# Nanobody interface with ubiquitin-conjugating enzyme E2 C

Ubiquitin-conjugating enzyme E2 C works with the anaphase-promoting complex to tag cell-cycle proteins for destruction. The site considered here combines an acidic loop, the strand that follows it, a neighbouring loop and the tryptophan-bearing tail of the sequence shown. The binder is a 117-residue nanobody. None of these designs has been made or tested, and all structures and binding effects are computed.

Target sequence: MASQNRDPAAASVAASRKGAEPSGGAARGPVGKRLQQELMTLMMSGDKGISAFPESDNLFKWIGTIHGAAGTVYEDLRYKLSLEFPSGYPYNAPTVKFLTPCYHPNVDTQGNICLDILKDKWSALYDVRTILLSIQSLLGEPNIDSPLNTHAAELWKNPTDTEAGAAPPWW

Starting nanobody: QVQLVESGGGLVQAGDSLRLSCAASGRTSSLSRMGWFRQAPGKERERVASIRISSGRPDYADSVKGRFTISRDNAKRTLYLQMNTLKPEDTAVYYCAALSRTLDTYWGQGTQVTVSS

Predicted starting complex, target first:
């Protein structure tokens, strides 16, 4: 995004580097309406093993939950994620991180996720549902050729050892 | 919330068998995995065997496959490790461990297994 003249979201970003400002007014703007629609869509979709909801009264920060799919090493495990929506959403990707420690080739120790749709392949057509489904799919189908966690990636190359890859390192 | 107590360790000779037990108490219904880990002197703790609570599916480290068997008595909430054909390199402190569905981790106090040649 080059420049956003007269964009209230851009002005809010310029006024605060710590993100303390964008509650009330931004929640009623176009980004807030989009996020309310995405919340309704997610609640009505019935997708198994994913959910998300705004944290407290902050529509621009959600807590998501992903259940590990049956047949994967993450089976029965429940992961919390944070989703933080920028003022330029949906044209800018949200920041998505694991809050629950996730030992996986494409997840680092700070919970950062290496997934192209969250970075250079982001599209304004994607929404929270798409993001959560994509991360759920990534858990069972990692990109082992460009890992953030090389030890986990090596374990995935030998499937009989991937149980250790689903738990914290001491598992 | 979950407490684990191991028993069954001891001193044995190479080729012998031992059976370790781990009694689990507390909120055991929240568990997704249980397992046995070991730590030899000067080495890092390593996974020996684990079991999925929902399916009973076991998994073993290559070094113990065919010699060790993990099992669980759901009614008694007890995890077992049957260790056959023990070798001196199996000498370690063995820990029972459990993992909740939300990835909380619980450890027992450990039980010493010593295998003399």
């Amino acid at each position: 995004m080059a420049s956003q003249n007269r964009d209230p979201a851009a002005a809010s970003v310029a006024a605060s580097r710590k993100g303390a400002e964008p509650s009330g007014g931004a929640a009623r703007g176009p980004v807030g309406k989009r996020l309310q629609q995405e919340l309704m869509t997610l609640m009505m979709s019935g997708d198994k093993g994913i959910s998300a909801f705004p944290e407290s009264d902050n529509l621009f920060k959600w807590i998501g939950t992903i259940h590990g799919a049956a047949g994967t090493v993450y089976e029965d495990l429940r992961y919390k994620l944070s989703l933080e929506f920028p003022s330029g959403y949906p044209y800018n990707a949200p920041t998505v991180k694991f809050l629950t420690p996730c030992y996986h080739p494409n997840v680092d120790t700070q919970g950062n996720i290496c997934l192209d749709i969250l970075k250079d392949k982001w599209s304004a057509l994607y929404d929270v549902r798409t993001i959560l489904l994509s991360i759920q799919s990534l858990l069972g189908e990692p990109n082992i050729d460009s890992p953030l966690n090389t030890h986990a990636a090596e374990l995935w190359k030998n499937p009989t050892d991937t149980e250790a890859g689903a738990a914290p390192p001491w598992w | 919330q979950v407490q684990l107590v191991e028993s069954g360790g001891g001193l044995v000779q190479a080729g012998d068998s031992l059976r370790l037990s781990c009694a689990a108490s507390g909120r055991t219904s929240s568990l997704s995995r249980m397992g046995w880990f070991r730590q030899a002197p000067g080495k890092e703790r390593e996974r020996v065997a684990s079991i999925r609570i929902s399916s009973g599916r076991p998994d073993y480290a290559d070094s113990v496959k065919g010699r060790f068997t993990i099992s669980r008595d759901n009614a008694k909430r007890t995890l077992y490790l049957q260790m056959n054909t023990l070798k001196p390199e199996d000498t370690a402190v063995y820990y029972c461990a459990a993992l909740s569905r939300t990835l909380d981790t619980y450890w027992g106090q450990g039980t010493q297994v010593t295998v003399s040649s």

Numbering runs sequentially along each chain and follows no antibody scheme. At the start, binder Arg33 (CDR1), Arg52 and Ser54 (CDR2) face the target's Thr72–Asp76 loop. CDR3 meets the strand at target Arg78 and Tyr79, and joins framework residues in covering target Trp170 and Trp171. Each candidate mutates the incumbent, the best design so far, and is compared with it.

## CDR3 and the CDR2 edge

If Arg52Lys + Leu103Met is made, the binder is predicted to bind the target worse. Lys52 keeps the salt bridge to target Glu75 but loses the one to Glu163, and trades a hydrogen bond to the Thr72 backbone for one to Ala164. Binder Leu103 sits against target Leu77, Tyr79, Thr100 and Pro168, whereas methionine gives up Tyr79 and Pro168 and reaches Trp170. The pose shifts, and neither mutation can be blamed alone.

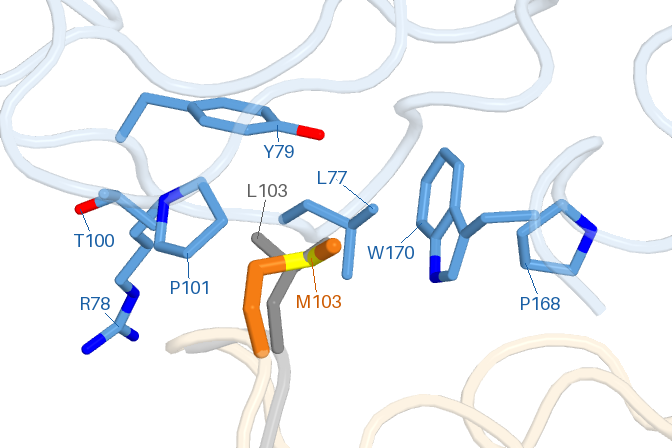
Leu103Met near target Leu77, Tyr79, Thr100, Pro168 and Trp170, with the old side chain gray, the new one orange and target residues blue. Throughout, dashed lines are the polar contacts of just the one model drawn; the text goes by what most predictions agree on, which may be fewer bonds.

As far as binding the target goes, Ser100Trp is predicted to be strongly detrimental. Binder Ser100, in CDR3, only grazes target Leu77, and the tryptophan candidate cannot be placed reliably. So little contact does not explain the loss, though the large ring may disturb the loop's shape.

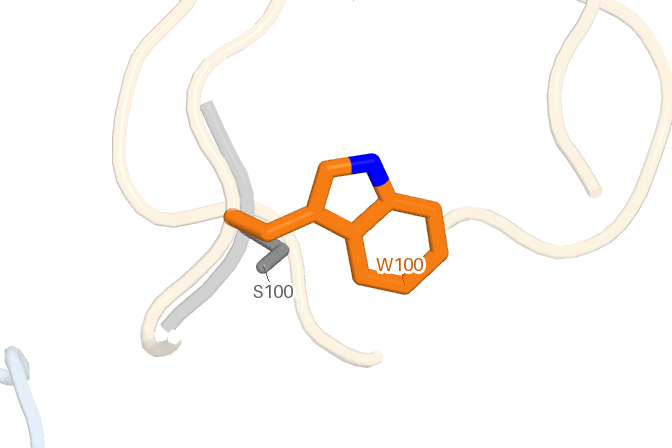
Ser100Trp laid onto the incumbent's pose, with no target residue close enough to draw.

Computed for Leu99Tyr + Leu103Asn: much weaker binding to the target. Binder Leu99 rests on target Trp171 and Leu103 fills the largely nonpolar patch around target Leu77, but no dependable complex emerges once both are replaced. A bulkier ring at 99 or a polar amide at 103 could be responsible.

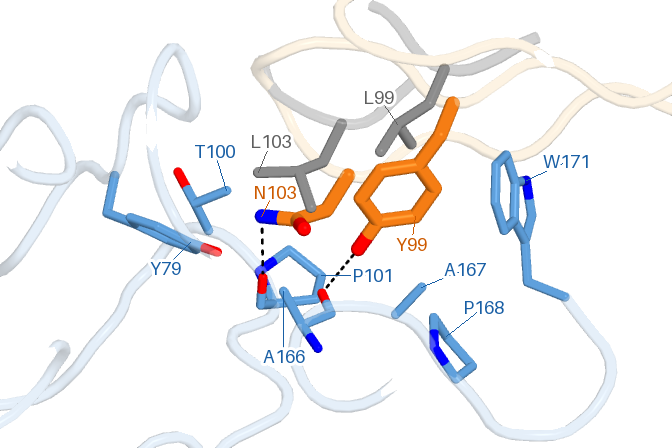
Leu99Tyr + Leu103Asn with target Tyr79, Thr100, Pro168 and Trp171.

When Ser54Arg + Thr102Asp is introduced into the incumbent, predicted binding is essentially unchanged. In CDR3, Asp102 turns a glancing contact into a salt bridge with target Arg78. Arg54 gives up serine's hydrogen bond to target Asp76 and finds no steady partner. Binder Arg33 gains a salt bridge to Asp76, while hydrogen bonds to the target's Thr72 and Glu75 backbone disappear, so gains and losses may cancel.

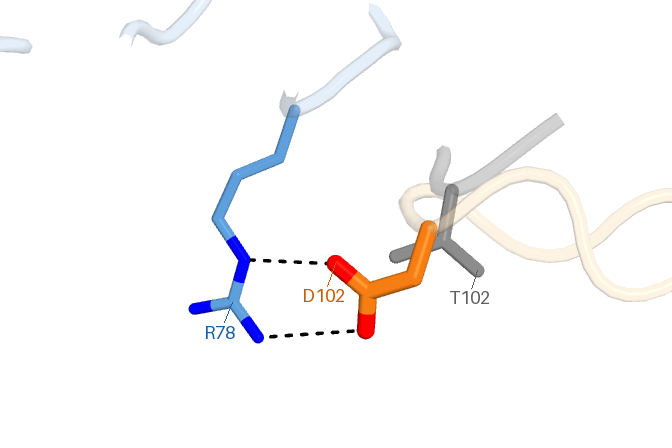
Thr102Asp beside target Arg78.

If Arg101Ser is made, the binder is expected to bind about equally well. Binder Arg101 forms a backbone-to-backbone hydrogen bond with target Arg78 and lies against it, bringing two positive charges together. Serine keeps the backbone bond and replaces that awkward packing with another hydrogen bond, while binder Phe37 loses target Trp170. The long side chain appears dispensable, and the starting design remains the incumbent.

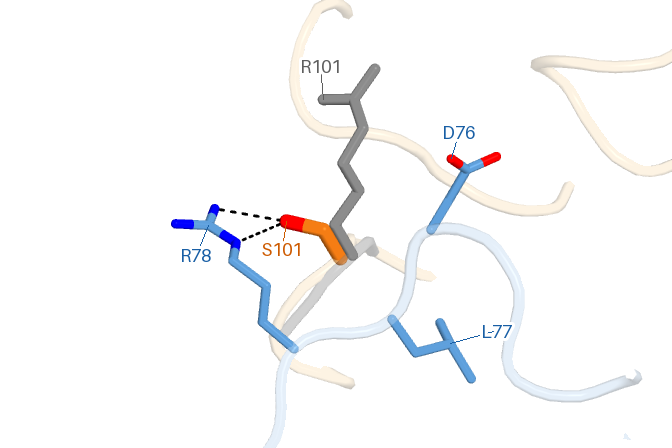
Arg101Ser with target Asp76, Leu77 and Arg78.

## The tryptophan tail and the acidic loop

For target binding, Ala97Gln is computed to be strongly detrimental. Binder Ala97, at the base of CDR3, lightly touches target Trp171, and glutamine leaves the pose uncertain. A longer polar side chain may be hard to accommodate in this particular arrangement of the tail.

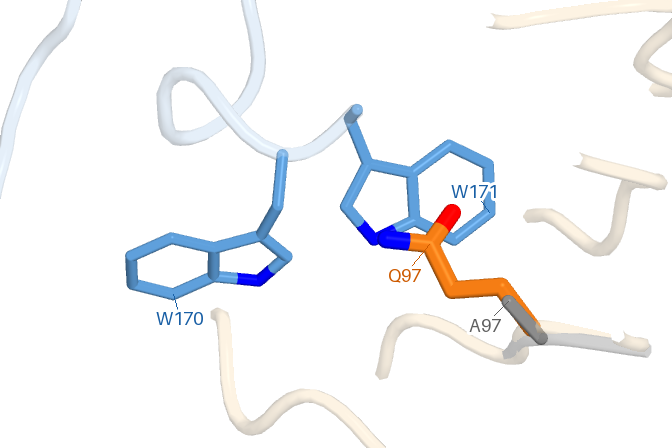
Ala97Gln laid onto the incumbent's pose, with target Trp170 and Trp171.

The prediction for Ser54Asp is much weaker binding. Binder Ser54 hydrogen-bonds to target Asp76, and the aspartate candidate has no trustworthy pose. Repulsion is a likely cause, since the mutation puts a carboxylate next to the target's acidic Glu75 and Asp76.

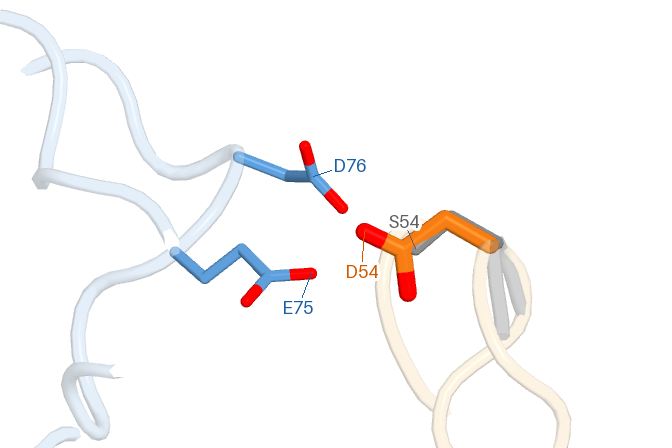
Ser54Asp laid onto the incumbent's pose, with target Glu75 and Asp76.

When Gly35Leu is introduced, modelled binding is greatly weakened. Binder Gly35, at the end of CDR1, only brushes target Trp171, and the leucine candidate settles into no clear complex. Having no side chain, glycine probably leaves space that the target's ring needs.

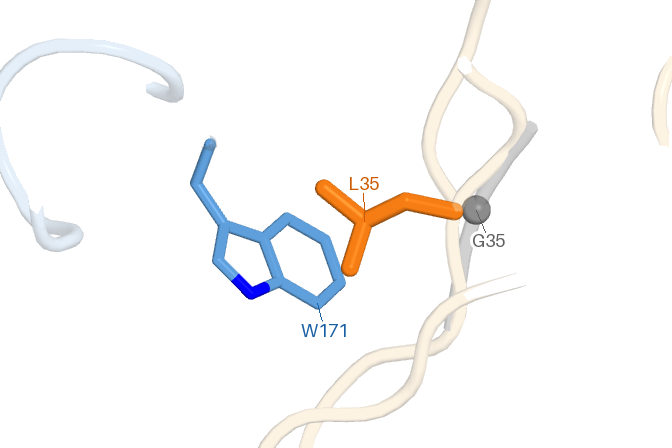
Gly35Leu laid onto the incumbent's pose, with target Trp171.

If Leu99Trp is made, the binder is predicted to bind far worse. Leucine's packing against target Trp171 gives way to an unresolved pose. Both candidates with an aromatic residue at binder position 99 fare badly, which suggests that the space suits a smaller aliphatic group.

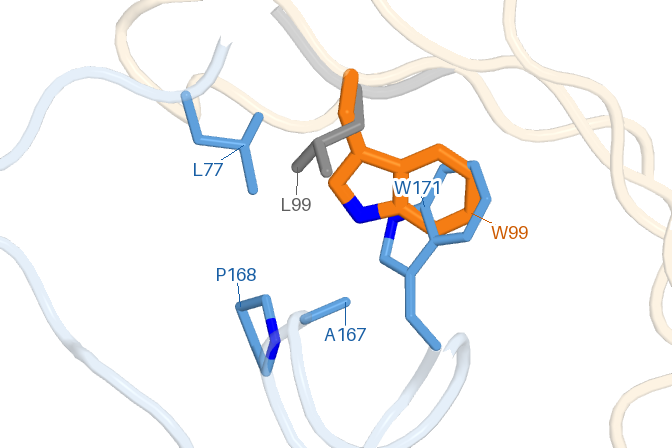
Leu99Trp laid onto the incumbent's pose, with target Leu77, Ala167, Pro168 and Trp171.

## The Leu77 patch and its surroundings

As far as predicted binding goes, Leu103Phe is strongly detrimental. Leucine fits among target Leu77, Tyr79, Thr100 and Pro168, but phenylalanine yields no credible placement. Both residues are hydrophobic, so size or shape is the likelier problem.

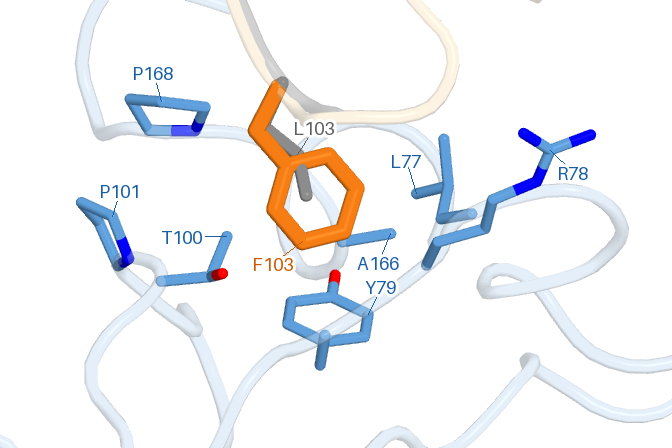
Leu103Phe laid onto the incumbent's pose, with target Leu77, Tyr79, Thr100 and Pro168.

Computed for Thr102Asp + Leu103Val: tighter binding to the target. Asp102 again forms a salt bridge with target Arg78, which threonine hardly reaches. Valine keeps target Leu77, Tyr79 and Thr100 while letting go of Pro168, and binder Leu99 now also packs against Leu77. A compact side chain may let CDR3 seat better beside the new charge pair, although this candidate cannot separate the two effects. Both mutations are carried into the new incumbent.

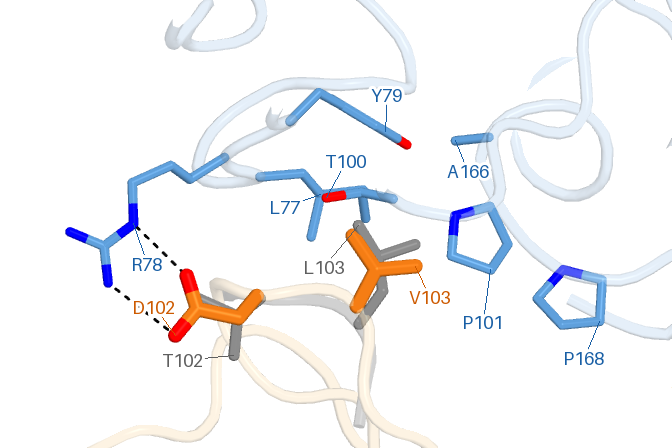
Thr102Asp + Leu103Val with target Leu77, Arg78, Tyr79, Thr100 and Pro168.

When Arg52Asn + Ser100Val is introduced, predicted binding is greatly weakened. Binder Arg52 holds target Glu75 and the Thr72 backbone, Ser100 skims target Leu77, and the double mutant cannot be positioned with confidence. Asparagine lacks arginine's charge and reach, but a branched valine could also distort CDR3.

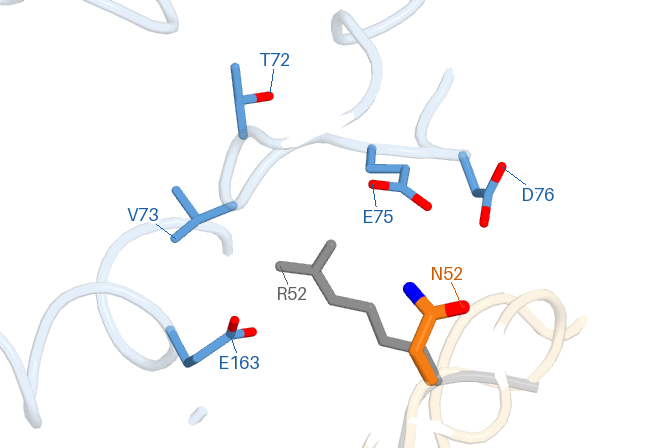
Arg52Asn laid onto the incumbent's pose, with target Thr72, Glu75, Asp76 and Glu163.

If Ser54Arg is made on its own, the binder is expected to bind better, and this candidate becomes the incumbent. Arginine loses the hydrogen bond to target Asp76 and has no stable contact of its own. The pose shifts so that binder Ser32 and Arg33 engage Asp76, at the cost of hydrogen bonds to the target's Thr72 and Glu75 backbone. General attraction to the acidic loop may contribute. This design differs from the neutral Ser54Arg + Thr102Asp candidate only by Leu103Val, which suggests that the valine matters to the combination.

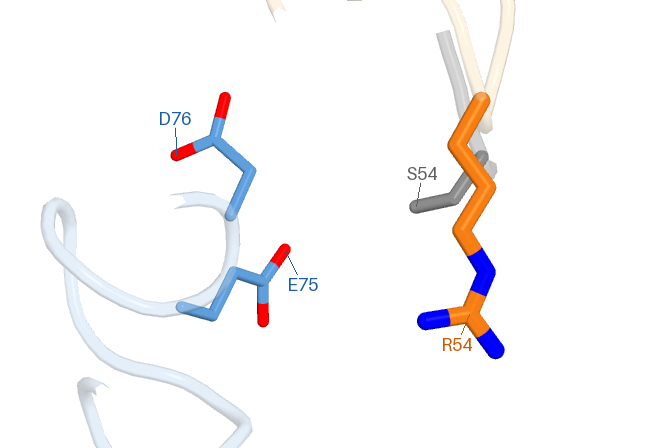
Ser54Arg with target Glu75 and Asp76.

On this incumbent, Ala97Gln is predicted to be neutral for binding and is not kept. Alanine now packs against target Trp171, whereas glutamine makes no lasting contact. The pose moves again: binder Arg54 takes over the Asp76 salt bridge from Arg33, and the two hydrogen bonds to the loop's backbone return. The same mutation is very costly in the starting design, so its effect evidently depends on the rest of the interface.

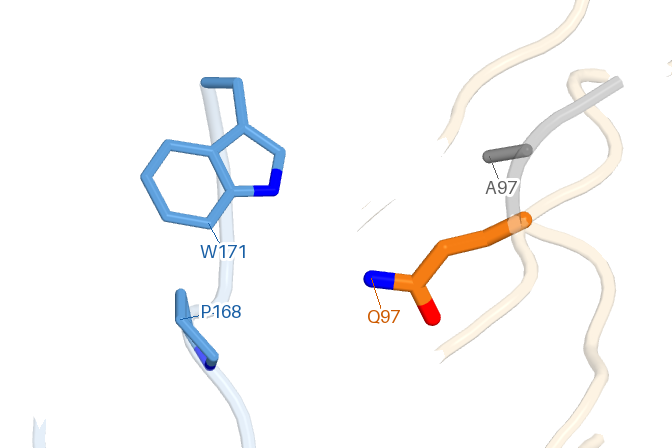
Ala97Gln with target Pro168 and Trp171.

## The Arg78 strand and the adjoining loop

Computed for Arg101Gly: much weaker binding to the target. Binder Arg101 pairs its backbone with target Arg78, and glycine leaves no well-defined complex. Since serine is tolerated here in the starting design, added flexibility in CDR3 is a more plausible cause than the loss of arginine's charge.

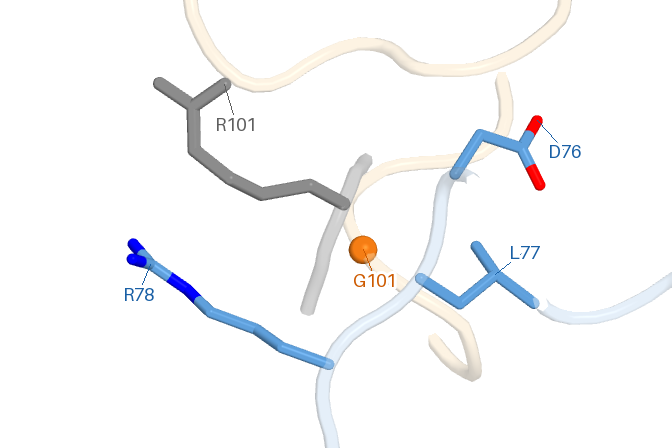
Arg101Gly laid onto the incumbent's pose, with target Asp76, Leu77 and Arg78.

When Ser32Leu + Asp102Pro is introduced, modelled binding drops sharply. Binder Ser32 lies against target Asp76 and hydrogen-bonds to its backbone, Asp102 pairs with target Arg78, and the candidate has no reliable pose. Leucine brings nonpolar bulk to an acidic surface, while proline removes a charge and constrains the backbone. Either could account for the result.

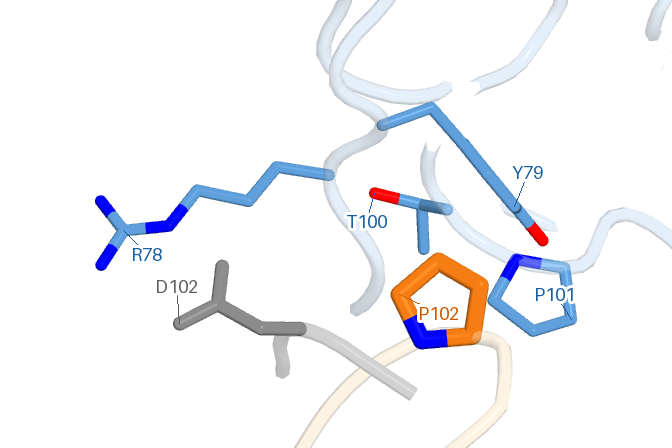
Asp102Pro laid onto the incumbent's pose, with target Arg78, Tyr79, Thr100 and Pro101.

If Arg101Lys is made, the binder is predicted to bind better, and the mutation is carried forward. Lysine preserves the backbone bond to target Arg78 without pressing its positive charge against that side chain. Binder Arg54 now forms a salt bridge with target Glu75 and packs on Asp76, while binder Arg33 leaves Asp76 for the Glu75 backbone. Relieved repulsion may help, but serine also removes it in the starting design with no gain, so the rearranged loop contacts may matter too.

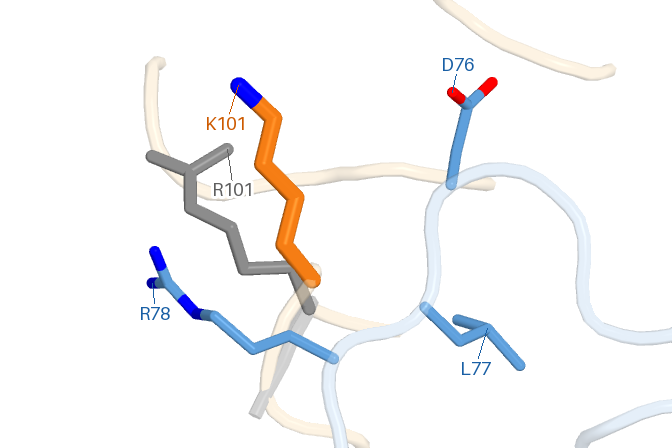
Arg101Lys with target Asp76, Leu77 and Arg78.

As far as binding the target goes, Arg52Lys is computed to be neutral, and the incumbent stands. Arginine's salt bridge to target Glu75 fades to slight contact with Thr72 and Glu75. Binder Arg54 also pairs with Glu75 in the incumbent, which may make this bridge expendable.

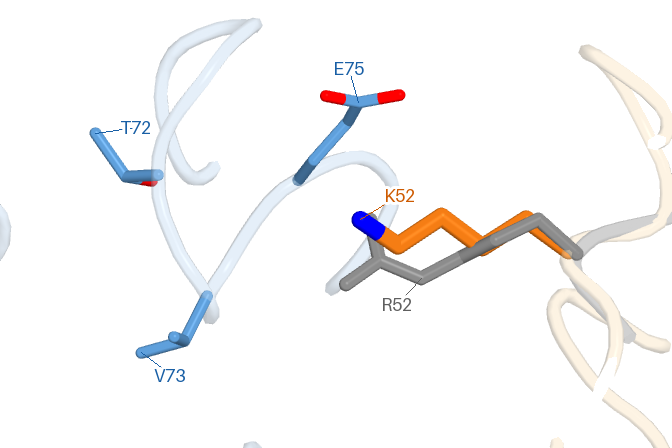
Arg52Lys with target Thr72, Val73 and Glu75.

## The resulting interface

The best design carries Ser54Arg + Arg101Lys + Thr102Asp + Leu103Val. Its modelled interface is confident, and it is predicted to bind far better than the starting nanobody.

Final nanobody: QVQLVESGGGLVQAGDSLRLSCAASGRTSSLSRMGWFRQAPGKERERVASIRIRSGRPDYADSVKGRFTISRDNAKRTLYLQMNTLKPEDTAVYYCAALSKDVDTYWGQGTQVTVSS

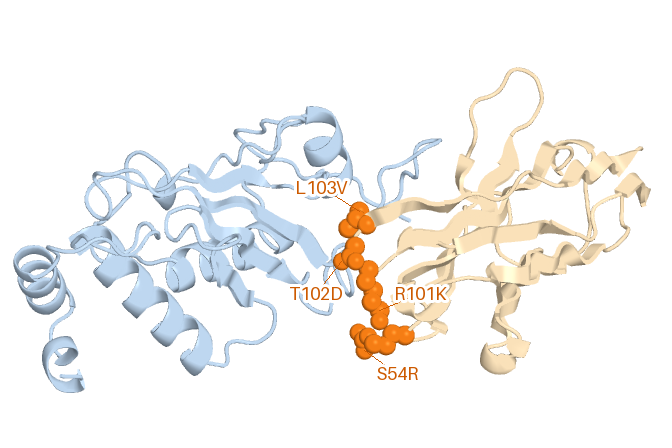
The whole final complex, with the target pale blue, the binder pale orange and the side chains that differ from the start as orange spheres.

## What the target wants from a binder

At the acidic loop, the predictions favor positive side chains. Binder Arg52 and Arg54 pair with target Glu75, Arg54 also pairs with Asp76, and binder Arg33 hydrogen-bonds to the target backbone. Lysine can stand in at 52 in the final design, while aspartate at 54 is best avoided.

At the strand, they favor a backbone hydrogen bond from binder position 101 to target Arg78, with lysine preferred to arginine and glycine disfavored. Asp102 supplies the complementary charge, in a combination that includes a compact Val103 against target Leu77, Tyr79, Thr100 and Pro168.

At the tail, they favor a nonpolar cradle for target Trp171, built from binder Phe37, Ala97, Leu99 and Trp107 with help from Arg47 and Thr105, and with Gly35 left small. Added bulk is the recurring predicted liability: leucine at binder position 35, tryptophan at 99 or 100, and phenylalanine at 103 are each very costly in the starting design.